# Fitting an antibody to a molybdopterin synthase sulfur carrier subunit

How can a binder cover an oily surface while satisfying the charges beside it? That is the problem at this site on the molybdopterin synthase sulfur carrier subunit from an unclassified Spirochaetota bacterium, where aromatic rings lie among acidic and basic side chains. The binder is an antibody Fv.

Target sequence: MKITIKTFASLRDAAGFDEKEIIVPEGITIDEVVRRLSVSFEGLAARKGSLLYAVNEEYARPDTVLAEGDILAMFPPVSGG

Starting design: VH: EVQLVESGGGLVQPGGSLRLSCAASGYNILSDLIHWVRQAPGKGLEWVARVNPLKGITSYNQKFKGRFTLSVDNSKNTAYLQMNSLRAEDTAVYYCARFMVFWWGQGTLVTVSS VL: DIQMTQSPSSLSASVGDRVTITCRSSQSASDSNIRNFVHWYQQKPGKAPKLLIYTTSYLQSGVPSRFSGSGSGTDFTLTISSLQPEDFATYFCSQSYSTPYTFGQGTKVEIK

Numbering runs sequentially along each chain, not by an antibody scheme. Binder residues are marked heavy or light, and all others belong to the target. Every structure and outcome here is computed, not measured. Each candidate is compared with the working design, the best so far, which changes only when a candidate beats it.

## Candidate 1

How does heavy F99I/light S96G look for binding? Very poor: predicted binding deteriorates sharply. Heavy F99, in CDR-H3, lies against K6, F8, E57, A73 and F75, whereas light S96 only grazes E57. The candidate has no reliable modelled position on the target. Losing the well-connected ring is the likelier cause, though both mutations could contribute.

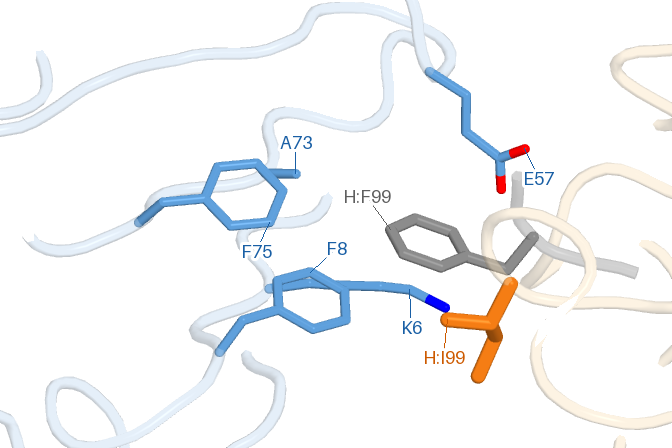
Heavy F99I beside K6, F8, E57, A73 and F75, with the old side chain gray, the new one orange and target residues blue. Each close-up shows one of several predicted models, with close polar atoms joined by dashes; the text counts only contacts that most of the models share.

## Candidate 2

Is it true that heavy F99N/light Y54D binds less well than the working design? True, it is predicted to bind far less well. Light Y54, a framework residue, covers F8 and F75 and hydrogen-bonds to the A9 backbone. Both binder rings on this patch become small polar groups, probably poor partners for phenylalanines, and no dependable pose emerges.

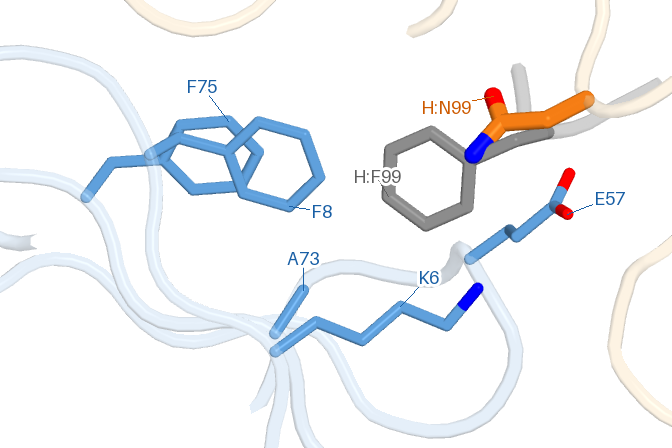
Heavy F99N, overlaid on the earlier pose, with K6, F8, E57, A73 and F75.

## Candidate 3

Is light S30P/I34A beneficial, detrimental or neutral? Beneficial, by prediction, and both mutations enter the working design. Neither original CDR-L1 residue holds a steady contact, but light A34 now rests against Y59. Light D31 also packs against and hydrogen-bonds to Y59, and forms a salt bridge with R61. Light N33 loses its hydrogen bond to Y59, and light Y97 its packing there. Light P30 stays off the target, so the pair may work by reshaping the loop.

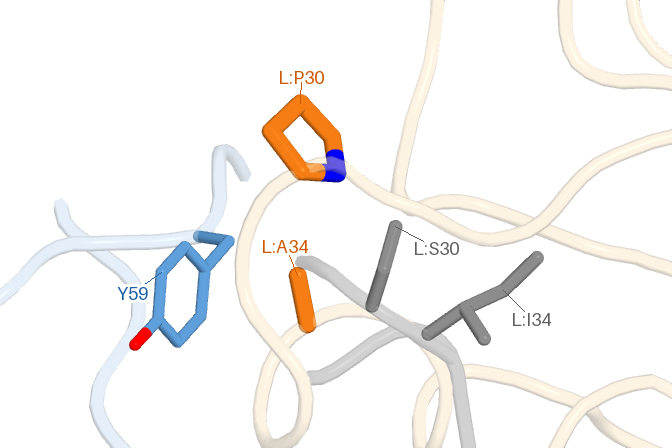
Light I34A/S30P near Y59, with the old binder overlaid on the new pose.

## Candidate 4

Does heavy S31N/L33F/N52G strengthen the hold on the target? No, predicted binding gets much weaker. In CDR-H1, heavy 31 loses its backbone hydrogen bond to K6. Heavy F33 still contacts N56 and E57 but lacks the leucine's backbone bond to E57. Heavy G52 gives up a faint touch on N56, and the heavy K55 salt bridge to D70 disappears. Together, these losses suggest displaced heavy-chain loops.

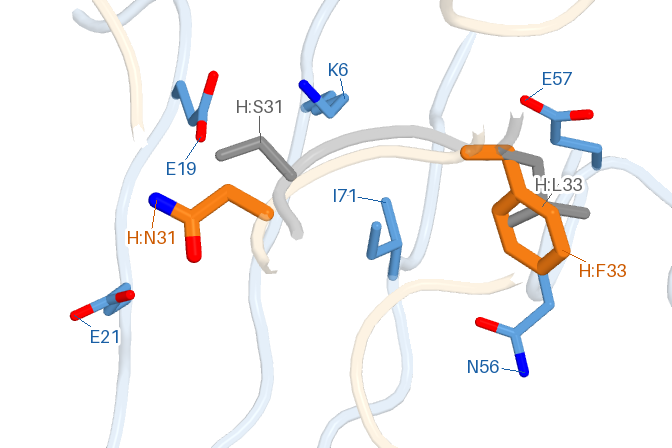
Heavy L33F/S31N with K6, E19, N56 and E57.

## Candidate 5

Which direction does binding move with light R35G/Y58L? Upward in the prediction, so both mutations are carried forward. In CDR-L2, light Y58 contacts A9 and P76 and hydrogen-bonds to the P77 backbone. Leucine gives up that bond but adds F75, plausibly fitting this nonpolar surface better. Light 35 has no steady contact either way, but could act through the shape of CDR-L1.

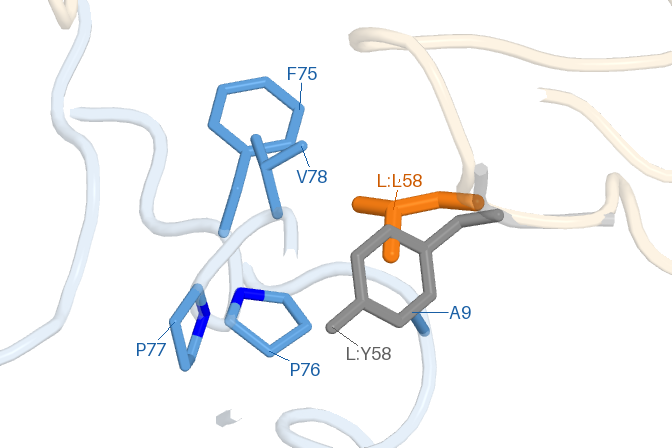
Light Y58L among A9, F75, P76 and P77.

## Candidate 6

Does heavy D32E/F102W leave the target bound more firmly? No, about as firmly in the model. Heavy E32 keeps the salt bridge to K6, and heavy W102 in CDR-H3 covers F8 and F75, where phenylalanine only brushed F75. However, heavy F99 loses F75 and heavy S31 its bond to K6, so gains and losses may cancel.

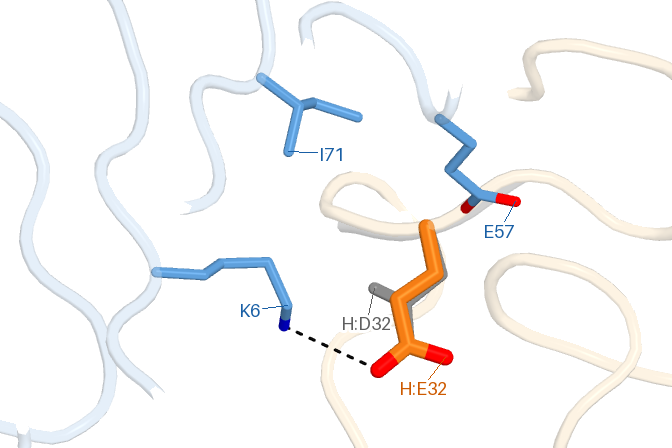
Heavy D32E beside K6, E57 and I71.

## Candidate 7

How does light D31Y/N33E/F37D look for binding? Very poor, with a steep predicted decline. Light Y31 still meets Y59 but loses the aspartate's hydrogen bond to it and the salt bridge to R61. Light N33 had covered L52 and Y59, and light F37 had covered A54, Y59 and F75. Their acidic replacements make no lasting contact, probably because carboxylates prefer water to this oily surface.

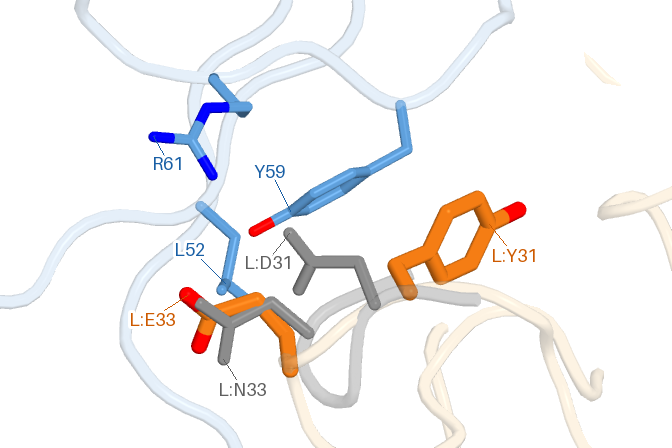
Light D31Y/N33E with L52, Y59 and R61.

## Candidate 8

Is it true that heavy S31L/light Y54F binds less well than the working design? False, it is expected to bind about as well. Light F54 retains F8 and F75 without the hydrogen bond to A9, suggesting that the ring matters more than the hydroxyl. Heavy L31 loses the backbone bond to K6 and only skims K6, E19 and I71.

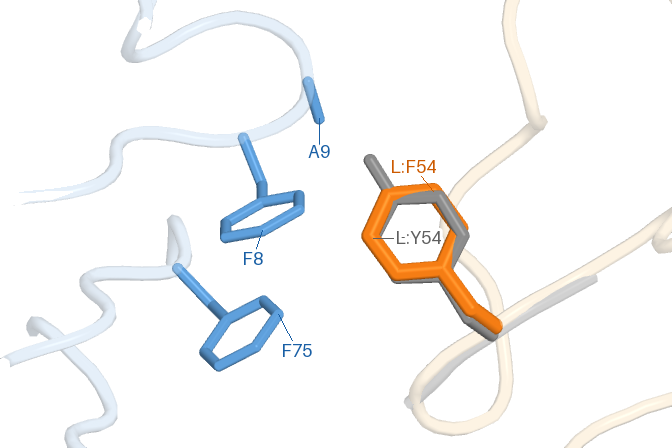
Light Y54F with F8, A9 and F75.

## Candidate 9

Is heavy S31R/heavy R50F/light F37I beneficial, detrimental or neutral? Detrimental, as modelled. Heavy R31 trades the K6 backbone bond for a salt bridge with E19. In CDR-H2, heavy F50 cannot replace the arginine's salt bridge to E58, while light I37 keeps Y59 but loses A54 and F75. The new charge pair apparently fails to cover these losses.

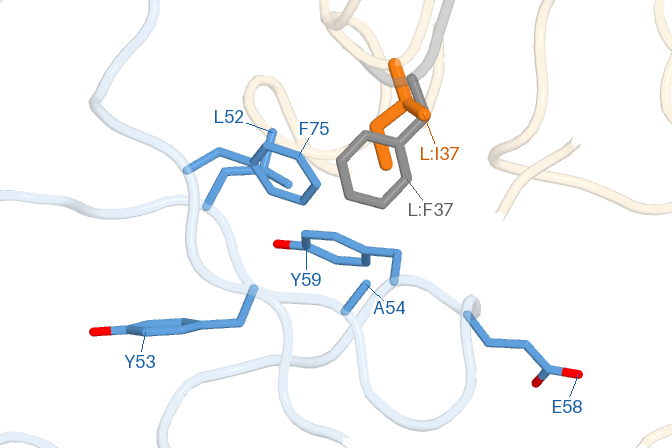
Light F37I near A54, Y59 and F75.

## Candidate 10

Does heavy W103L/light A34W strengthen the hold on the target? No, computed binding weakens. Heavy 103, in CDR-H3, loses a marginal contact with F8. Light W34 finds no steady partner where alanine met Y59. Isoleucine made no steady contact there either, so a small residue may fit best. The backbone bonds from heavy S31 to K6 and heavy L33 to E57 also vanish.

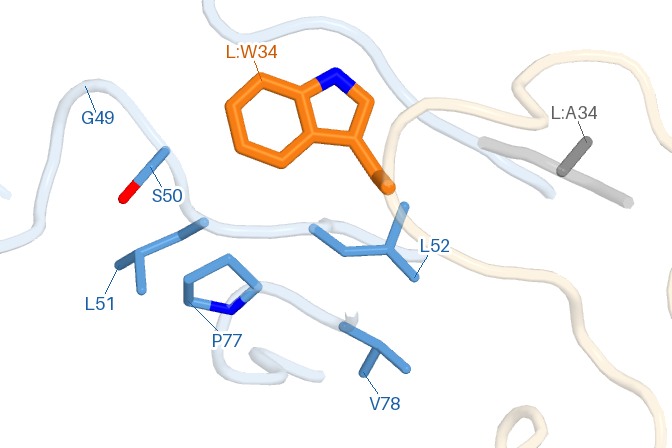
Light A34W near L52, P77 and V78, with the old binder overlaid on the new pose.

## Candidate 11

Which direction does binding move with light Y54K/L58N? Steeply downward in the prediction. Light K54 retains only F8, losing F75 and the bond to A9. Light N58 retains only A9, losing F75 and P76. Charged and polar groups seem ill suited to this hydrophobic patch, though their separate costs are unknown.

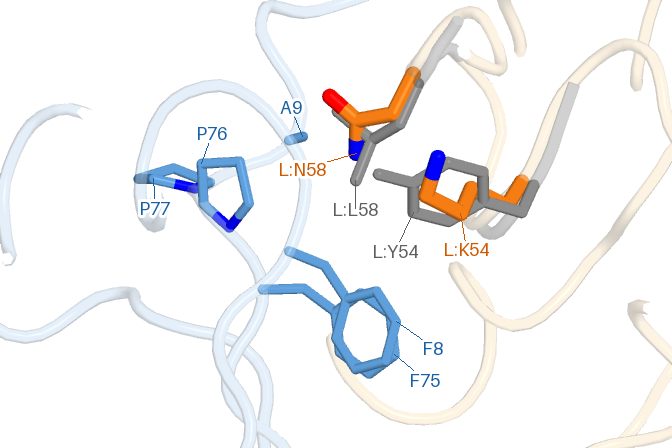
Light L58N/Y54K with F8, A9, F75 and P76.

## Candidate 12

Does heavy L54W/light Y101A leave the target bound more firmly? No, less firmly in the model. Heavy W54, in CDR-H2, contacts only G69, as leucine did, and neighboring heavy K55 loses its contacts with E68 and G69. In CDR-L3, light A101 lacks the tyrosine's hydrogen bond to the E57 backbone. Crowding by the tryptophan or a gap left by alanine could be responsible.

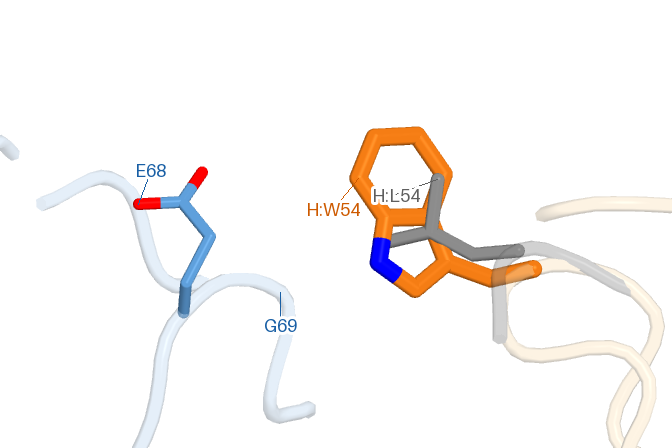
Heavy L54W beside E68 and G69.

## Candidate 13

How does light L58F/Y101N look for binding? Unremarkable, with predicted binding essentially unchanged. Light F58 keeps A9 and P76 and exchanges F75 for V78, so another hydrophobic residue appears acceptable. Light N101 loses the bond to the E57 backbone, which suggests that this bond is dispensable.

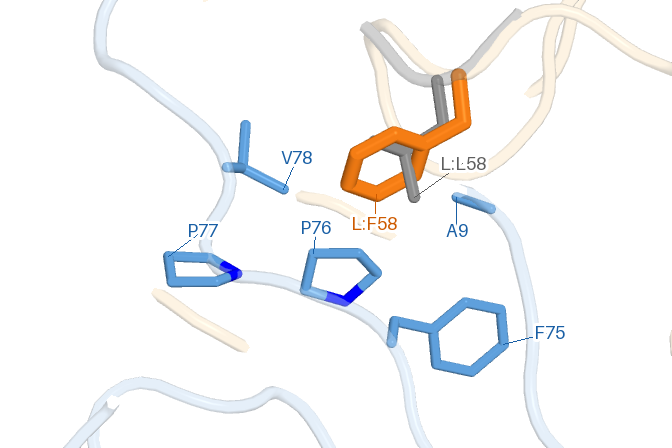
Light L58F among A9, F75, P76 and V78.

## Candidate 14

Is it true that heavy S31R/heavy F99I/light D31G binds less well than the working design? True, its predicted binding is weaker. Heavy R31 keeps the backbone bond to K6 and adds a salt bridge with E19. But heavy I99 reaches only F8, and light G31 gives up both Y59 and R61. Those losses probably outweigh the added charge pair.

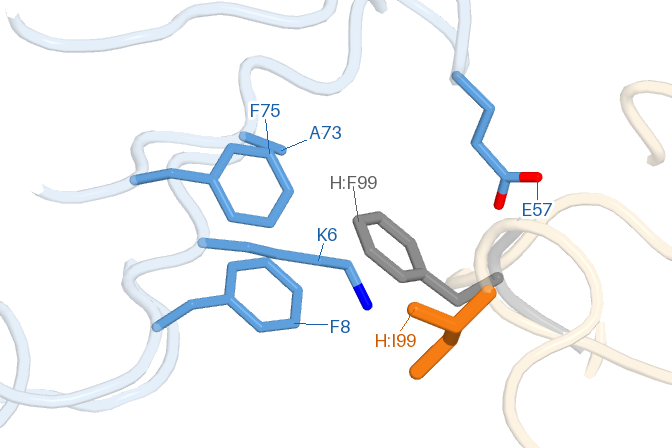
Heavy F99I with K6, F8, E57, A73 and F75.

## Candidate 15

Is light Y54F/T56P beneficial, detrimental or neutral? Neutral, by prediction. Light F54 again covers F8 and F75 without bonding to A9, reinforcing the case for the ring. In CDR-L2, light P56 only brushes V78, which threonine lay against, while light T55 picks up F75.

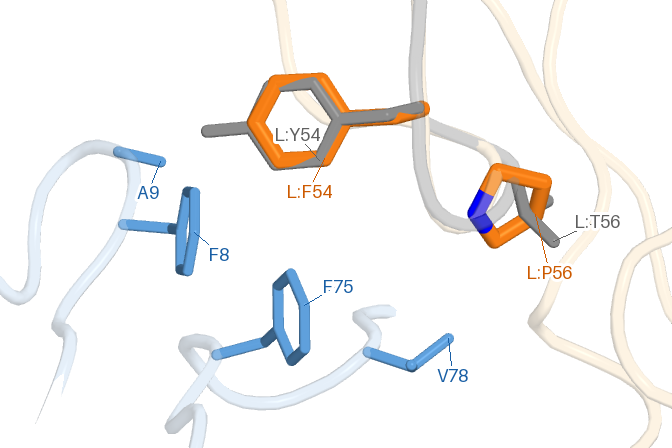
Light Y54F/T56P with F8, A9, F75 and V78.

## Candidate 16

Does heavy F99I/light S61P/light Y101T strengthen the hold on the target? No, modelled binding gets weaker. Light 61, in CDR-L2, grazes R12 before and after, and light T101 loses the E57 backbone bond. Heavy I99 again keeps only F8. It is the leading suspect, since a branched side chain probably cannot span the surface that the flat ring covers.

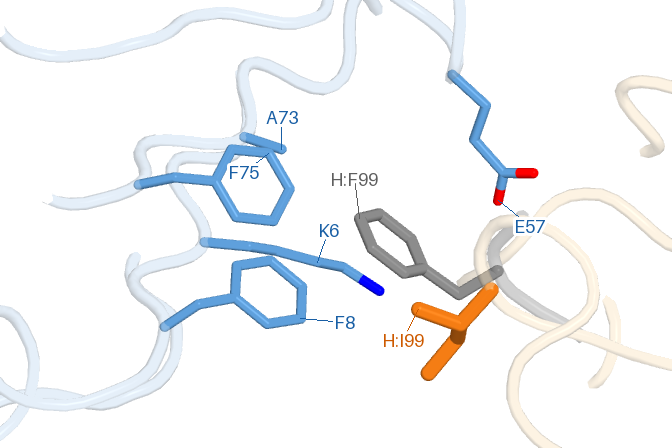
Heavy F99I amid K6, F8, E57, A73 and F75.

## Candidate 17

Which direction does binding move with heavy R50A/light F37Y? Downward, as computed. Heavy A50 abandons the packing and salt bridge with E58. Light Y37 keeps Y59, gains L52 and hydrogen-bonds to the Y53 backbone, but loses A54 and F75. Light Y54 and light L58 also lose A9. The missing charge pair, a shifted light chain or both may explain the decline.

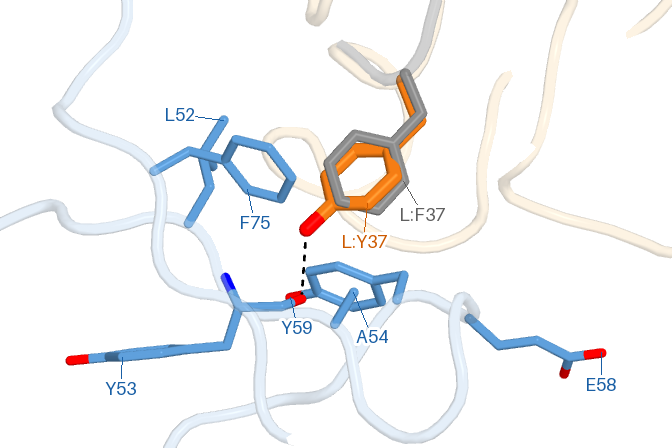
Light F37Y with L52, Y53, A54, Y59 and F75.

## Candidate 18

Does heavy D32N/heavy L54K/light Y101W leave the target bound more firmly? Yes, more firmly in the model, and all three mutations are kept. Heavy N32 gives up the salt bridge to K6 but removes a negative charge near E57. Heavy K54 still contacts G69 and brings positive charge toward an acidic loop. Light W101 packs against E57 instead of bonding to its backbone, and heavy N28 gains a hydrogen bond to E19. Better charge balance and packing are plausible reasons, but no mutation can be credited alone.

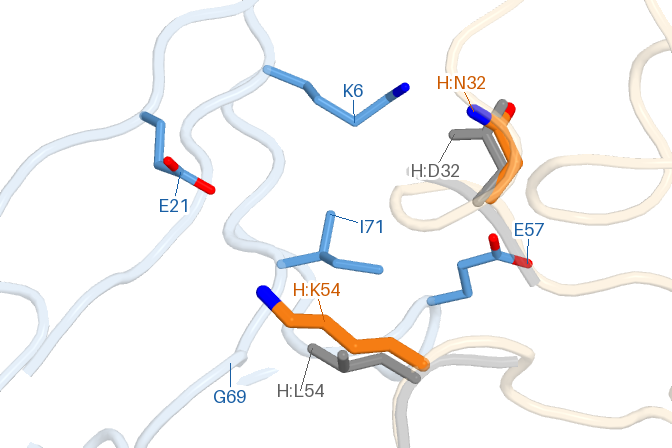
Heavy D32N/L54K with K6, E57, G69 and I71.

## What this target wants

The best design is candidate 18, predicted to bind far better than the start. It carries heavy D32N/L54K and light S30P/I34A/R35G/Y58L/Y101W.

Final design: VH: EVQLVESGGGLVQPGGSLRLSCAASGYNILSNLIHWVRQAPGKGLEWVARVNPKKGITSYNQKFKGRFTLSVDNSKNTAYLQMNSLRAEDTAVYYCARFMVFWWGQGTLVTVSS VL: DIQMTQSPSSLSASVGDRVTITCRSSQSAPDSNAGNFVHWYQQKPGKAPKLLIYTTSLLQSGVPSRFSGSGSGTDFTLTISSLQPEDFATYFCSQSYSTPWTFGQGTKVEIK

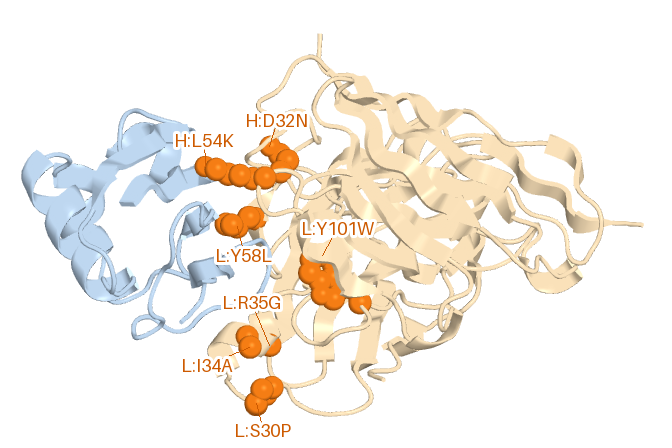
The final complex, with the target pale blue, the binder pale orange and side chains that differ from the start as orange spheres.

The predictions favor hydrophobic cover over the patch around F8 and F75: phenylalanine at heavy 99, tyrosine or phenylalanine at light 54, and leucine or phenylalanine at light 58. Around Y59, they favor phenylalanine at light 37, a small residue at light 34, and aspartate at light 31 to pair with R61.

Along the acidic stretch, they favor heavy R50 opposite E58 and heavy K55 opposite D70. E57 is held by heavy L33, H35 and M100, joined in the best design by light W101, with a neutral residue at heavy 32 nearby.

The predictions argue against shrinking heavy F99, putting charged or small polar groups on the hydrophobic patch, and giving up the salt bridges to E58 or R61. The hydroxyl bonds of light Y54 and light Y101 appear optional. Because mutations always come in groups here, these preferences remain inferences.